Q: What surface does this antibody Fv cover on its target, a PD-(D/E)XK nuclease superfamily protein from Bacteroides?

The target sequence: MAYRGEWEPVFRFFAQELERQSAIREFIDGEAHVKGFLLAYLGLTQGYILLPEYESSKGYADFYMMPDLVRQPDIVYSYIVEVKYVRRDTSDADIALLKRDAAEQLRRYADDGKVARTKGNTQLGLITLVFKGWELVALEKLASRADCENESEA

The starting Fv, heavy chain then light chain: VH: EVQLVQSGAEVKKPGASVKVSCKASGYTFTDYAMHWVRQAPGQGLEWIGYIFVKFGRITYARKFQGRVTMTADTSTSTVYMELSSLRSEDTAVYYCARAEGIFGVAFAYWGQGTLVTVSS VL: DVQVTQSPSSLSASVGDRVTITCRSSQSLSYYYGINFLSWYLHKPGKAPQLLIYEASKRASGVPDRFSGSGSGTDFTLTISSLQPEDFATYYCQQYLNGLFTFGQGTKVEIK

Predicted structure:
């Protein structure tokens, strides 16, 4: 995730564990619990200071995965993550619209001055996760400006 | 069923090192972080750090940075915690612990403890 | 780093008493309007610690309902509604935000 940008396996593993260990009929607000569980899980991953409910001048992001450049100055990737929770009967077309709206939010958060200062030279990934209850039904990373300029050497 | 079985008690002199083992069974070893916690006589619980094999993550509490090394052997499902430059205040019971599920943080499973005595 | 402080350091009580232990964090442990990154443990000499409460208020499996947790933000409480002889132990709160784990200094509960 931090060095080779392999973010997808991390979130797919989370989704599998969420499903296995869930007591989902006790959720009053499924979105809050999914976000809380994700925060606990991502806290155990490599290379990041997690900033939950990250306040920017453009609104709130669910997570900024700020690179810990003091302890790991050679880290390559950072992330902003937006989590959406939908009803079980939500159509694929409505999910596509939700992903588009999440993408617009993520682009606004990426322009934040604190993010620009704290990400350093890392390539910022903008991630959308969409859950139907405990099921991860959409997983998307937006192309960044750095993707157009940088070639992978790993 | 989840089980964590630790190595036996050790007596060490100041300046030596100790390596405590924790053998895990009843779950997919690499999928969960393994934590270490100690309690010195008359003292509270103190978190030492964790190793998370799947993600190559090792984190130590600031107090132990530079003196502790955690390793794992996936072929035997065993985690090791080595503490170097031992002092008398390192006399403690050392526990390994695994958290429940993806919550990774509520220590539901504990080893039986390993007494390490550091004496001159 | 997040610090947690318990109060009191020790207390004496009789069987049947209601016991209250507090835990205060140096920063908020509450996120997403109801997720609290705090747990409570019981520890007896010669035994491994036992998880009592997670997410500030949820009882772990097999924990009697006389144990309850409450609180949010920076202030949290463990309550034992009717103290039993087996509840003589030291109790610890623990914060677990951002992959760092900090125990409180402990509260020793002694039976009169």

A: It covers a largely hydrophobic face built from helices, with adjoining strands and loops. The heavy chain lies over target Phe13, Phe37 and Leu44, while the light chain reaches from target Ala32 to Phe63. Numbering is sequential along each chain. The structures are computed rather than measured, as is every verdict on whether a substitution strengthens, weakens or maintains binding.

Q: What does the opening round, heavy-chain Ile102→Leu in CDR-H3, do?

A: It is predicted to leave binding about the same. Isoleucine rests against target Glu17, Leu18 and Phe37, whereas leucine keeps Glu17 and exchanges the others for Phe13. Heavy-chain Phe103 also picks up target Glu17. This looks like an even trade between similar hydrophobic side chains, and the starting design remains the parent sequence, the one each round builds on.

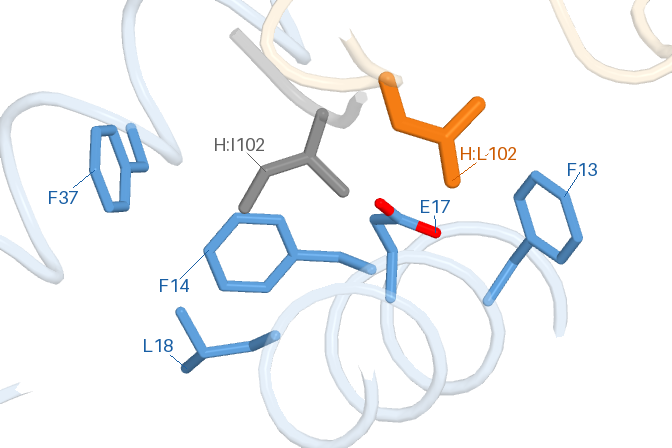
Heavy-chain Ile102→Leu is shown with target Phe13, Glu17, Leu18 and Phe37, the old side chain in gray, the new in orange and the target in blue. Only one of the repeated predictions is pictured each time, with dashes for its possible hydrogen bonds; some don't hold up in repeat predictions, and the text doesn't count them.

Q: And heavy-chain Ile102→Trp?

A: The variant is about as likely to bind, by the model, and is not kept. Tryptophan still touches target Phe37, but meets Gln21 and Arg25 instead of Glu17 and Leu18. Extra bulk seems to relocate the contacts without improving them.

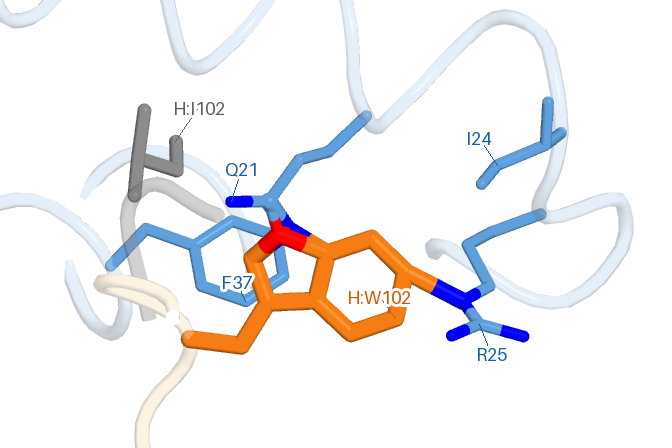
Heavy-chain Ile102→Trp appears near target Gln21, Arg25 and Phe37, with the old binder laid onto the new pose.

Q: What about light-chain Tyr31→Phe, in CDR-L1?

A: Predicted binding holds steady, so tyrosine stays. Without its hydroxyl, the ring keeps target Pro52 but loses Glu53. Light-chain Tyr32 gives up target Ala32, Lys35 and a backbone hydrogen bond with Glu53. Gains elsewhere may compensate: light-chain Tyr33 reaches target Lys35, and heavy-chain Phe103 reaches target Glu17 and Gln21.

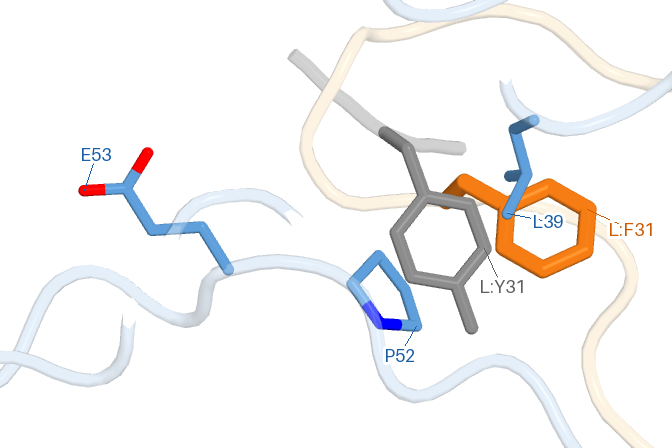
Light-chain Tyr31→Phe is drawn beside target Leu39, Pro52 and Glu53.

Q: How does heavy-chain Ile102→Pro fare?

A: It is predicted to bind more tightly and becomes the parent sequence. Proline lies against target Phe13 and Glu17, leaving Leu18 and Phe37. Heavy-chain Ala33 gains target Leu44, heavy-chain Phe103 gains target Glu17, and light-chain Lys58 gains target Phe27, although light-chain Asn98 loses its hydrogen bond to the target Leu50 backbone. Leucine touches the same residues as proline without benefit, so the advantage may come from proline's ring restricting the loop's shape.

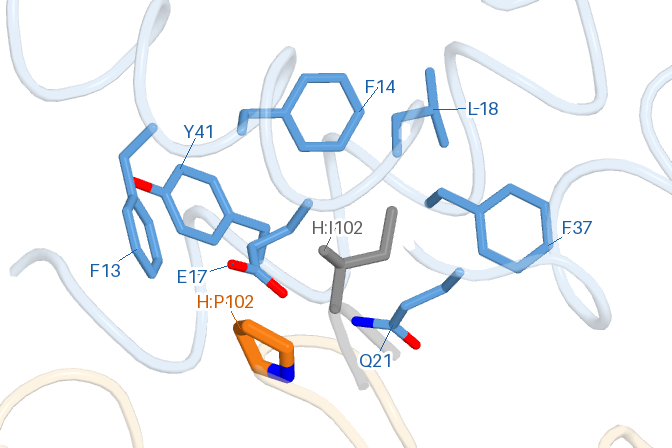
Heavy-chain Ile102→Pro is shown among target Phe13, Glu17, Leu18 and Phe37.

Q: What happens next door, with heavy-chain Phe103→Tyr?

A: Little changes in predicted binding, and phenylalanine is retained. It nestles among target Phe14, Glu17, Leu18, Ile24 and Tyr41. Tyrosine trades the Leu18 and Ile24 packing for Phe37 and a hydrogen bond to the Leu18 backbone, while light-chain Lys58 loses target Phe27. The new bond may only repay the cost of taking a hydroxyl out of water.

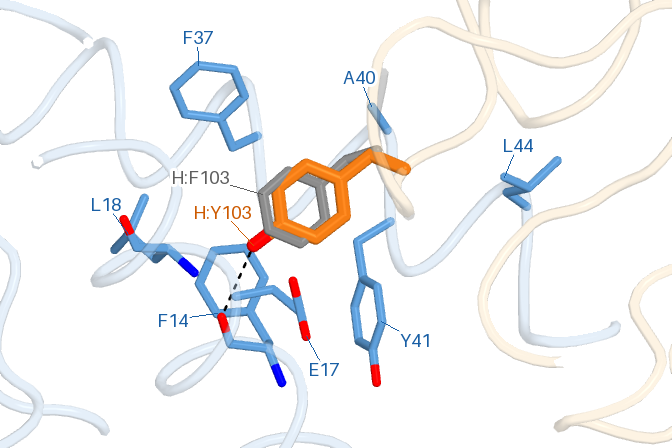
Heavy-chain Phe103→Tyr appears with target Phe14, Glu17, Leu18, Phe37 and Tyr41.

Q: And light-chain Gly99→Gln, in CDR-L3?

A: This substitution is predicted to boost binding and is carried forward. Glycine only grazes target Gly43 and Leu44, but glutamine sits against Gly43 and hydrogen-bonds to the Tyr48 backbone. A target glycine leaves room that a binder side chain can plausibly fill. In the heavy chain, Phe103 gains target His33 and Gly36, while Ala33, Phe55 and Pro102 lose target Leu44, Tyr41 and Phe13, respectively.

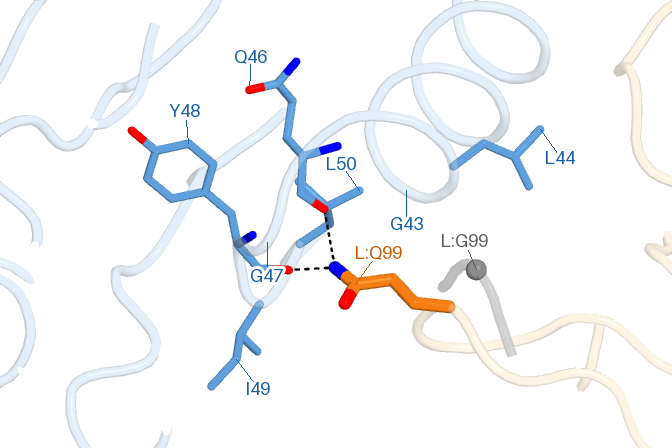
Light-chain Gly99→Gln is drawn with target Gly43, Leu44 and Tyr48.

Q: What comes of light-chain Lys58→Arg, in CDR-L2?

A: By the model, it is about equally likely to bind, so the parent sequence stands. Lysine skims target Phe27 and His33, and arginine settles against Phe27. Its flat guanidinium group generally suits aromatic neighbors, but this contact appears to add little.

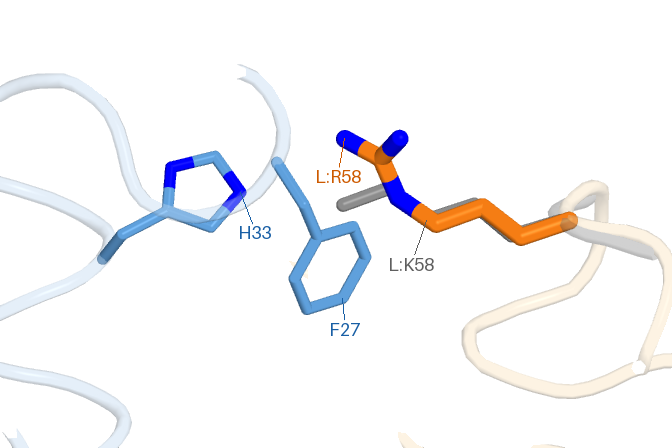
Light-chain Lys58→Arg is shown beside target Phe27 and His33.

Q: How about light-chain Phe101→Pro, in CDR-L3?

A: The variant is predicted to bind far more weakly and is dropped. Phenylalanine presses on target Leu44, whereas proline finds no lasting contact, and the binder shifts. Heavy-chain Tyr50 loses its hydrogen bond to the target Leu44 backbone, and heavy-chain Phe52 and Phe103 lose target Thr45 and His33. New contacts from light-chain Gln99 and heavy-chain Pro102 do not make up for this. The missing ring, a distorted loop or both could be responsible.

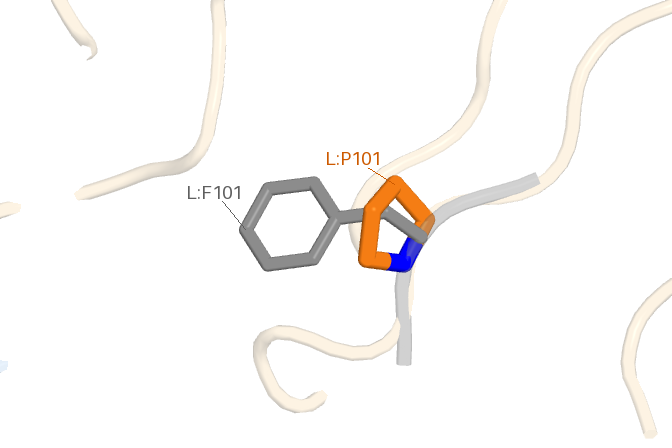
Light-chain Phe101→Pro appears with the old binder laid onto the new pose and no target residue close enough to draw.

Q: What does heavy-chain Pro102→Gly do?

A: It makes the design much less likely to bind, by the model, so proline stays. In the current parent sequence, proline touches target Ile24. With glycine, the binder cannot be placed reliably, so its contacts are unknown. Glycine is the most flexible residue and proline the most constrained, with isoleucine, leucine and tryptophan in between, which suggests that this loop benefits from restraint.

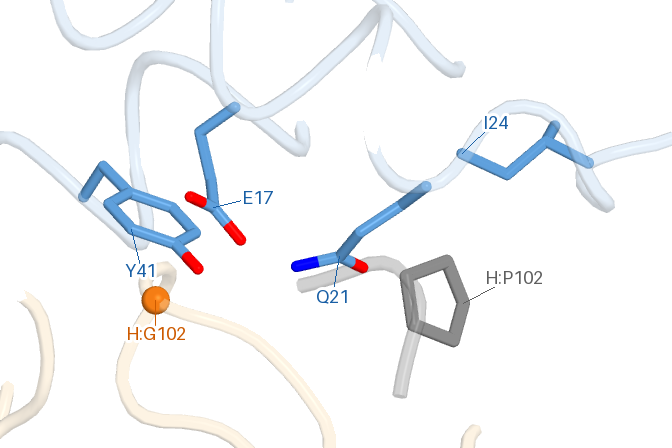
Heavy-chain Pro102→Gly is laid onto the earlier design's pose, near target Glu17, Gln21, Ile24 and Tyr41.

Q: And the round with light-chain Gln99→Thr?

A: Tighter binding is predicted, making this the new parent sequence. Threonine keeps the contact with target Gly43 but lacks the hydrogen bond to Tyr48, so that bond seems dispensable. Heavy-chain Pro102 regains target Phe13 and Glu17, heavy-chain Phe55 exchanges target Val10 for Tyr41, and heavy-chain Phe103 leaves target His33 and Gly36. A compact side chain may fill the space by Gly43 while letting the heavy chain seat better.

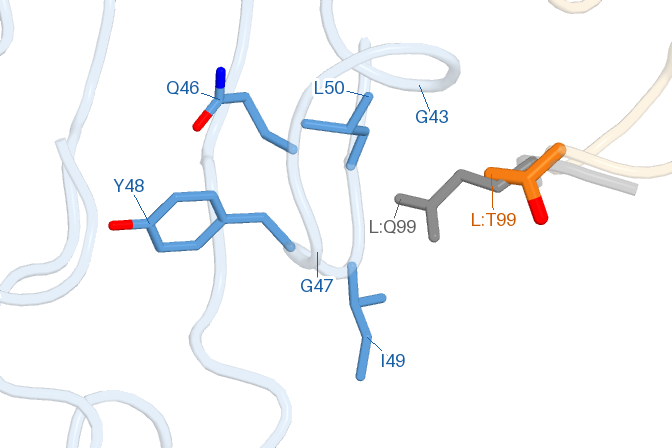
Light-chain Gln99→Thr is shown with target Gly43, Gln46 and Tyr48.

Q: What does heavy-chain Phe103→Tyr do in this background?

A: Again it is predicted to preserve binding, and it is not adopted. Both rings contact target Phe14, Glu17, Leu18, Phe37 and Tyr41. This mostly hydrophobic pocket appears to accept either aromatic side chain.

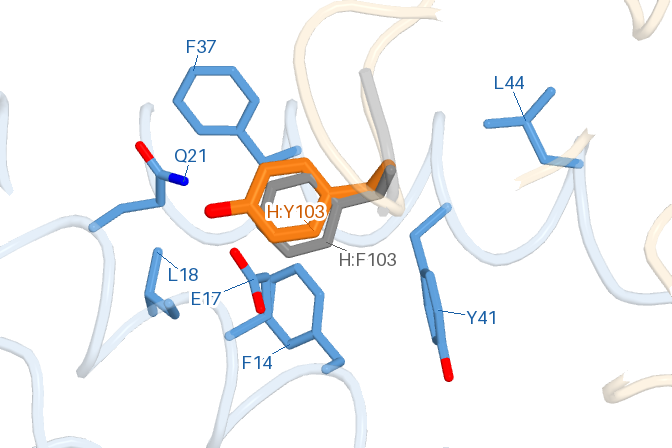
Heavy-chain Phe103→Tyr is drawn among target Phe14, Glu17, Leu18, Phe37 and Tyr41.

Q: What about heavy-chain Lys54→Arg, in CDR-H2?

A: That is predicted to diminish binding, so lysine remains. Both residues are positive and lie against target Phe13, so the local contacts do not explain the result. Farther away, light-chain Tyr31 loses its hydrogen bond to the target Leu50 backbone, light-chain Tyr32 exchanges target Ala40 for Pro52, and light-chain Tyr33 loses target Leu39.

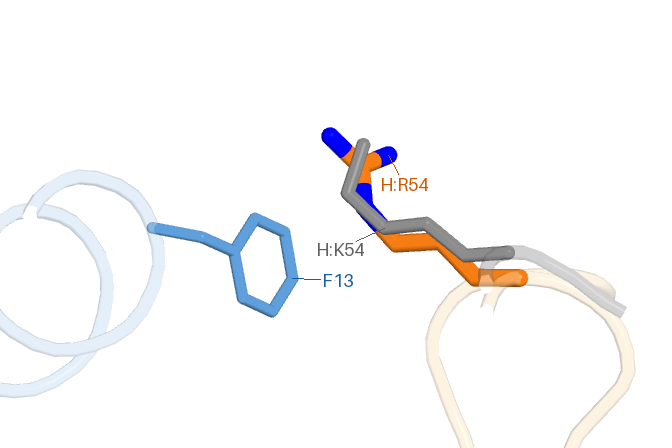
Heavy-chain Lys54→Arg appears next to target Phe13.

Q: How does light-chain Phe37→Leu, in CDR-L1, turn out?

A: It is far less likely to bind, by the model, and is discarded. In the parent sequence this ring lies against target Phe37 and Ala40, while the leucine variant has no dependable modelled placement. Leucine is also hydrophobic, so the ring's size or flat face probably matters against this helix.

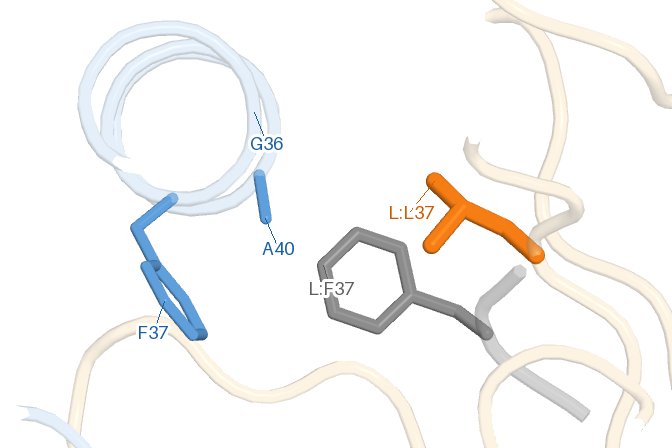
Light-chain Phe37→Leu is shown with target Gly36, Phe37 and Ala40.

Q: And light-chain Tyr33→Arg, in the same loop?

A: Binding is predicted to stay roughly level, and the parent sequence is unchanged. By now, this tyrosine touches target Ala32, Lys35, Gly36, Leu39, Pro52, Glu53 and Phe63, and hydrogen-bonds to the backbones of Glu53 and Asp62. Arginine merely brushes Ala32. Light-chain Tyr31 also loses its bond to target Leu50, and the light-chain and target Phe37 rings part. However, light-chain Tyr32 moves from target Ala40 to Ala32, Lys35 and Gly36, possibly covering for its neighbor.

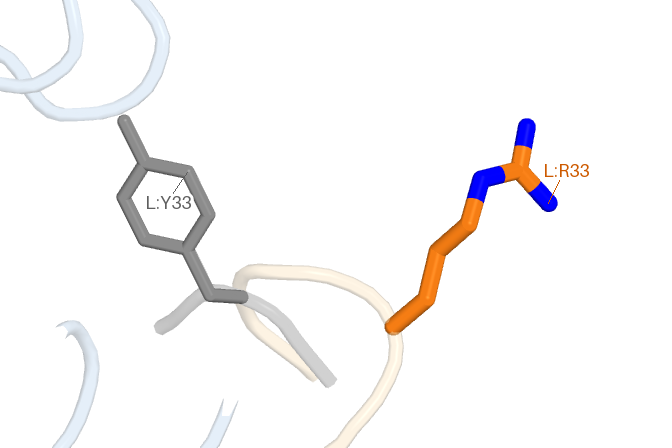
Light-chain Tyr33→Arg is shown with the old binder laid onto the new pose and no target residue within drawing range.

Q: What follows from light-chain Tyr96→Val, in CDR-L3?

A: The variant is predicted to bind about as tightly and is not carried forward. Tyrosine contacts target Ala40 and Leu44 and hydrogen-bonds to their backbones, while the shorter valine makes no consistent contact. The contacts do not explain why this loss is tolerated.

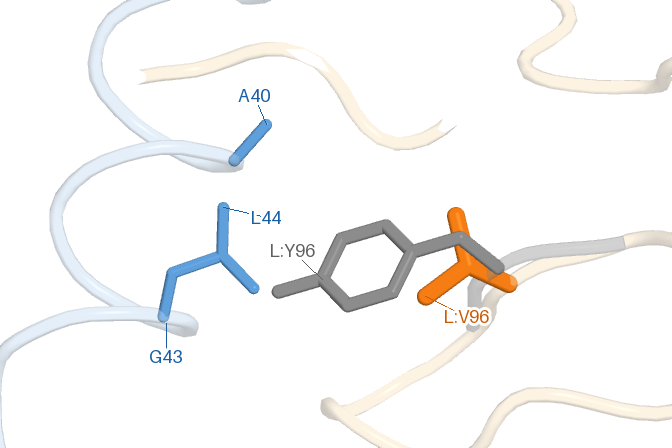
Light-chain Tyr96→Val is drawn near target Ala40, Gly43 and Leu44.

Q: What about light-chain Tyr33→Val?

A: This one is predicted to bind more weakly, so tyrosine stays. Like arginine, valine gives up tyrosine's broad packing and hydrogen bonds and scarcely reaches target Ala32, with the same losses at neighboring positions. Light-chain Tyr32 moves in again, now onto target Ala32, Lys35 and Glu53. Lost contacts alone cannot account for the difference from arginine; perhaps valine's branching near the backbone suits the loop less well.

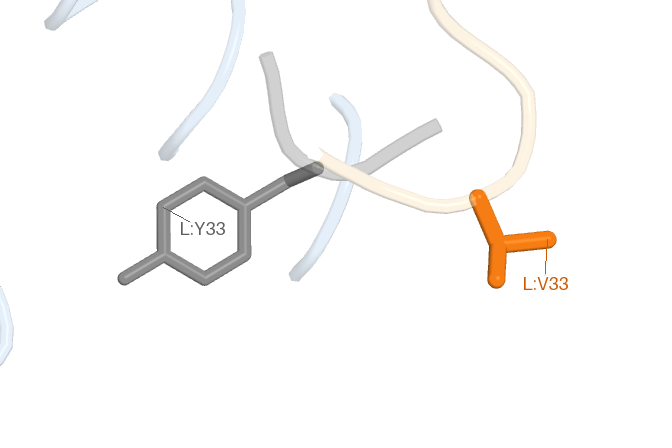
Light-chain Tyr33→Val appears with the old binder laid onto the new pose and no target residue near enough to show.

Q: And light-chain Tyr54→Arg, in the framework?

A: No appreciable change in binding is predicted, and it is not kept. Tyrosine only skirts target Arg25, and arginine makes similarly faint contact with target Ala23 and Phe27. The position seems too peripheral for this exchange to matter.

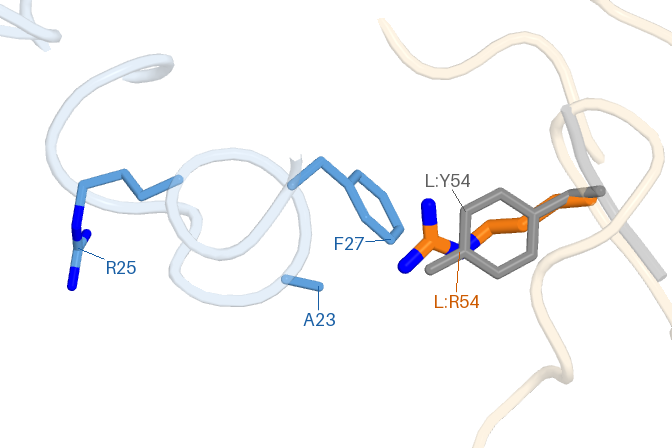
Light-chain Tyr54→Arg is shown near target Ala23, Arg25 and Phe27.

Q: Which design comes out best overall?

A: The one carrying heavy-chain Ile102→Pro/light-chain Gly99→Thr, the latter reached by way of glutamine. It is predicted to bind far more tightly than the starting design, and its interface is modelled with confidence.

Its sequence: VH: EVQLVQSGAEVKKPGASVKVSCKASGYTFTDYAMHWVRQAPGQGLEWIGYIFVKFGRITYARKFQGRVTMTADTSTSTVYMELSSLRSEDTAVYYCARAEGPFGVAFAYWGQGTLVTVSS VL: DVQVTQSPSSLSASVGDRVTITCRSSQSLSYYYGINFLSWYLHKPGKAPQLLIYEASKRASGVPDRFSGSGSGTDFTLTISSLQPEDFATYYCQQYLNTLFTFGQGTKVEIK

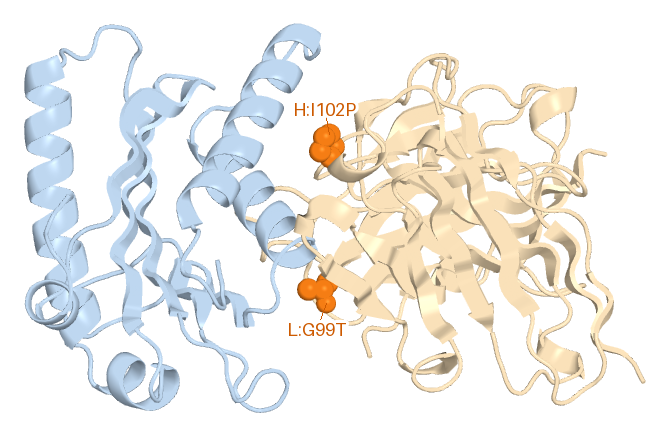
The whole final complex is shown with the target in pale blue, the binder in pale orange and the side chains that differ from the start as orange spheres.

Q: What does this target want from a binder?

A: The predictions favor aromatic side chains against its hydrophobic helices. The clearest cases are light-chain Phe37 on target Phe37 and Ala40, and light-chain Phe101 on target Leu44. Heavy-chain position 103 takes phenylalanine or tyrosine in the pocket around target Phe14 and Tyr41. They also favor proline at heavy-chain 102, beside target Phe13 and Glu17, and a compact threonine at light-chain 99, against target Gly43.

Hydrogen bonds are a poorer guide to predicted binding: light-chain Tyr96 can give way to valine, and light-chain Tyr33 to arginine, at little cost. The choices to avoid, by the model, are glycine at heavy-chain 102, proline at light-chain 101 and leucine at light-chain 37, and less severely, arginine at heavy-chain 54 and valine at light-chain 33.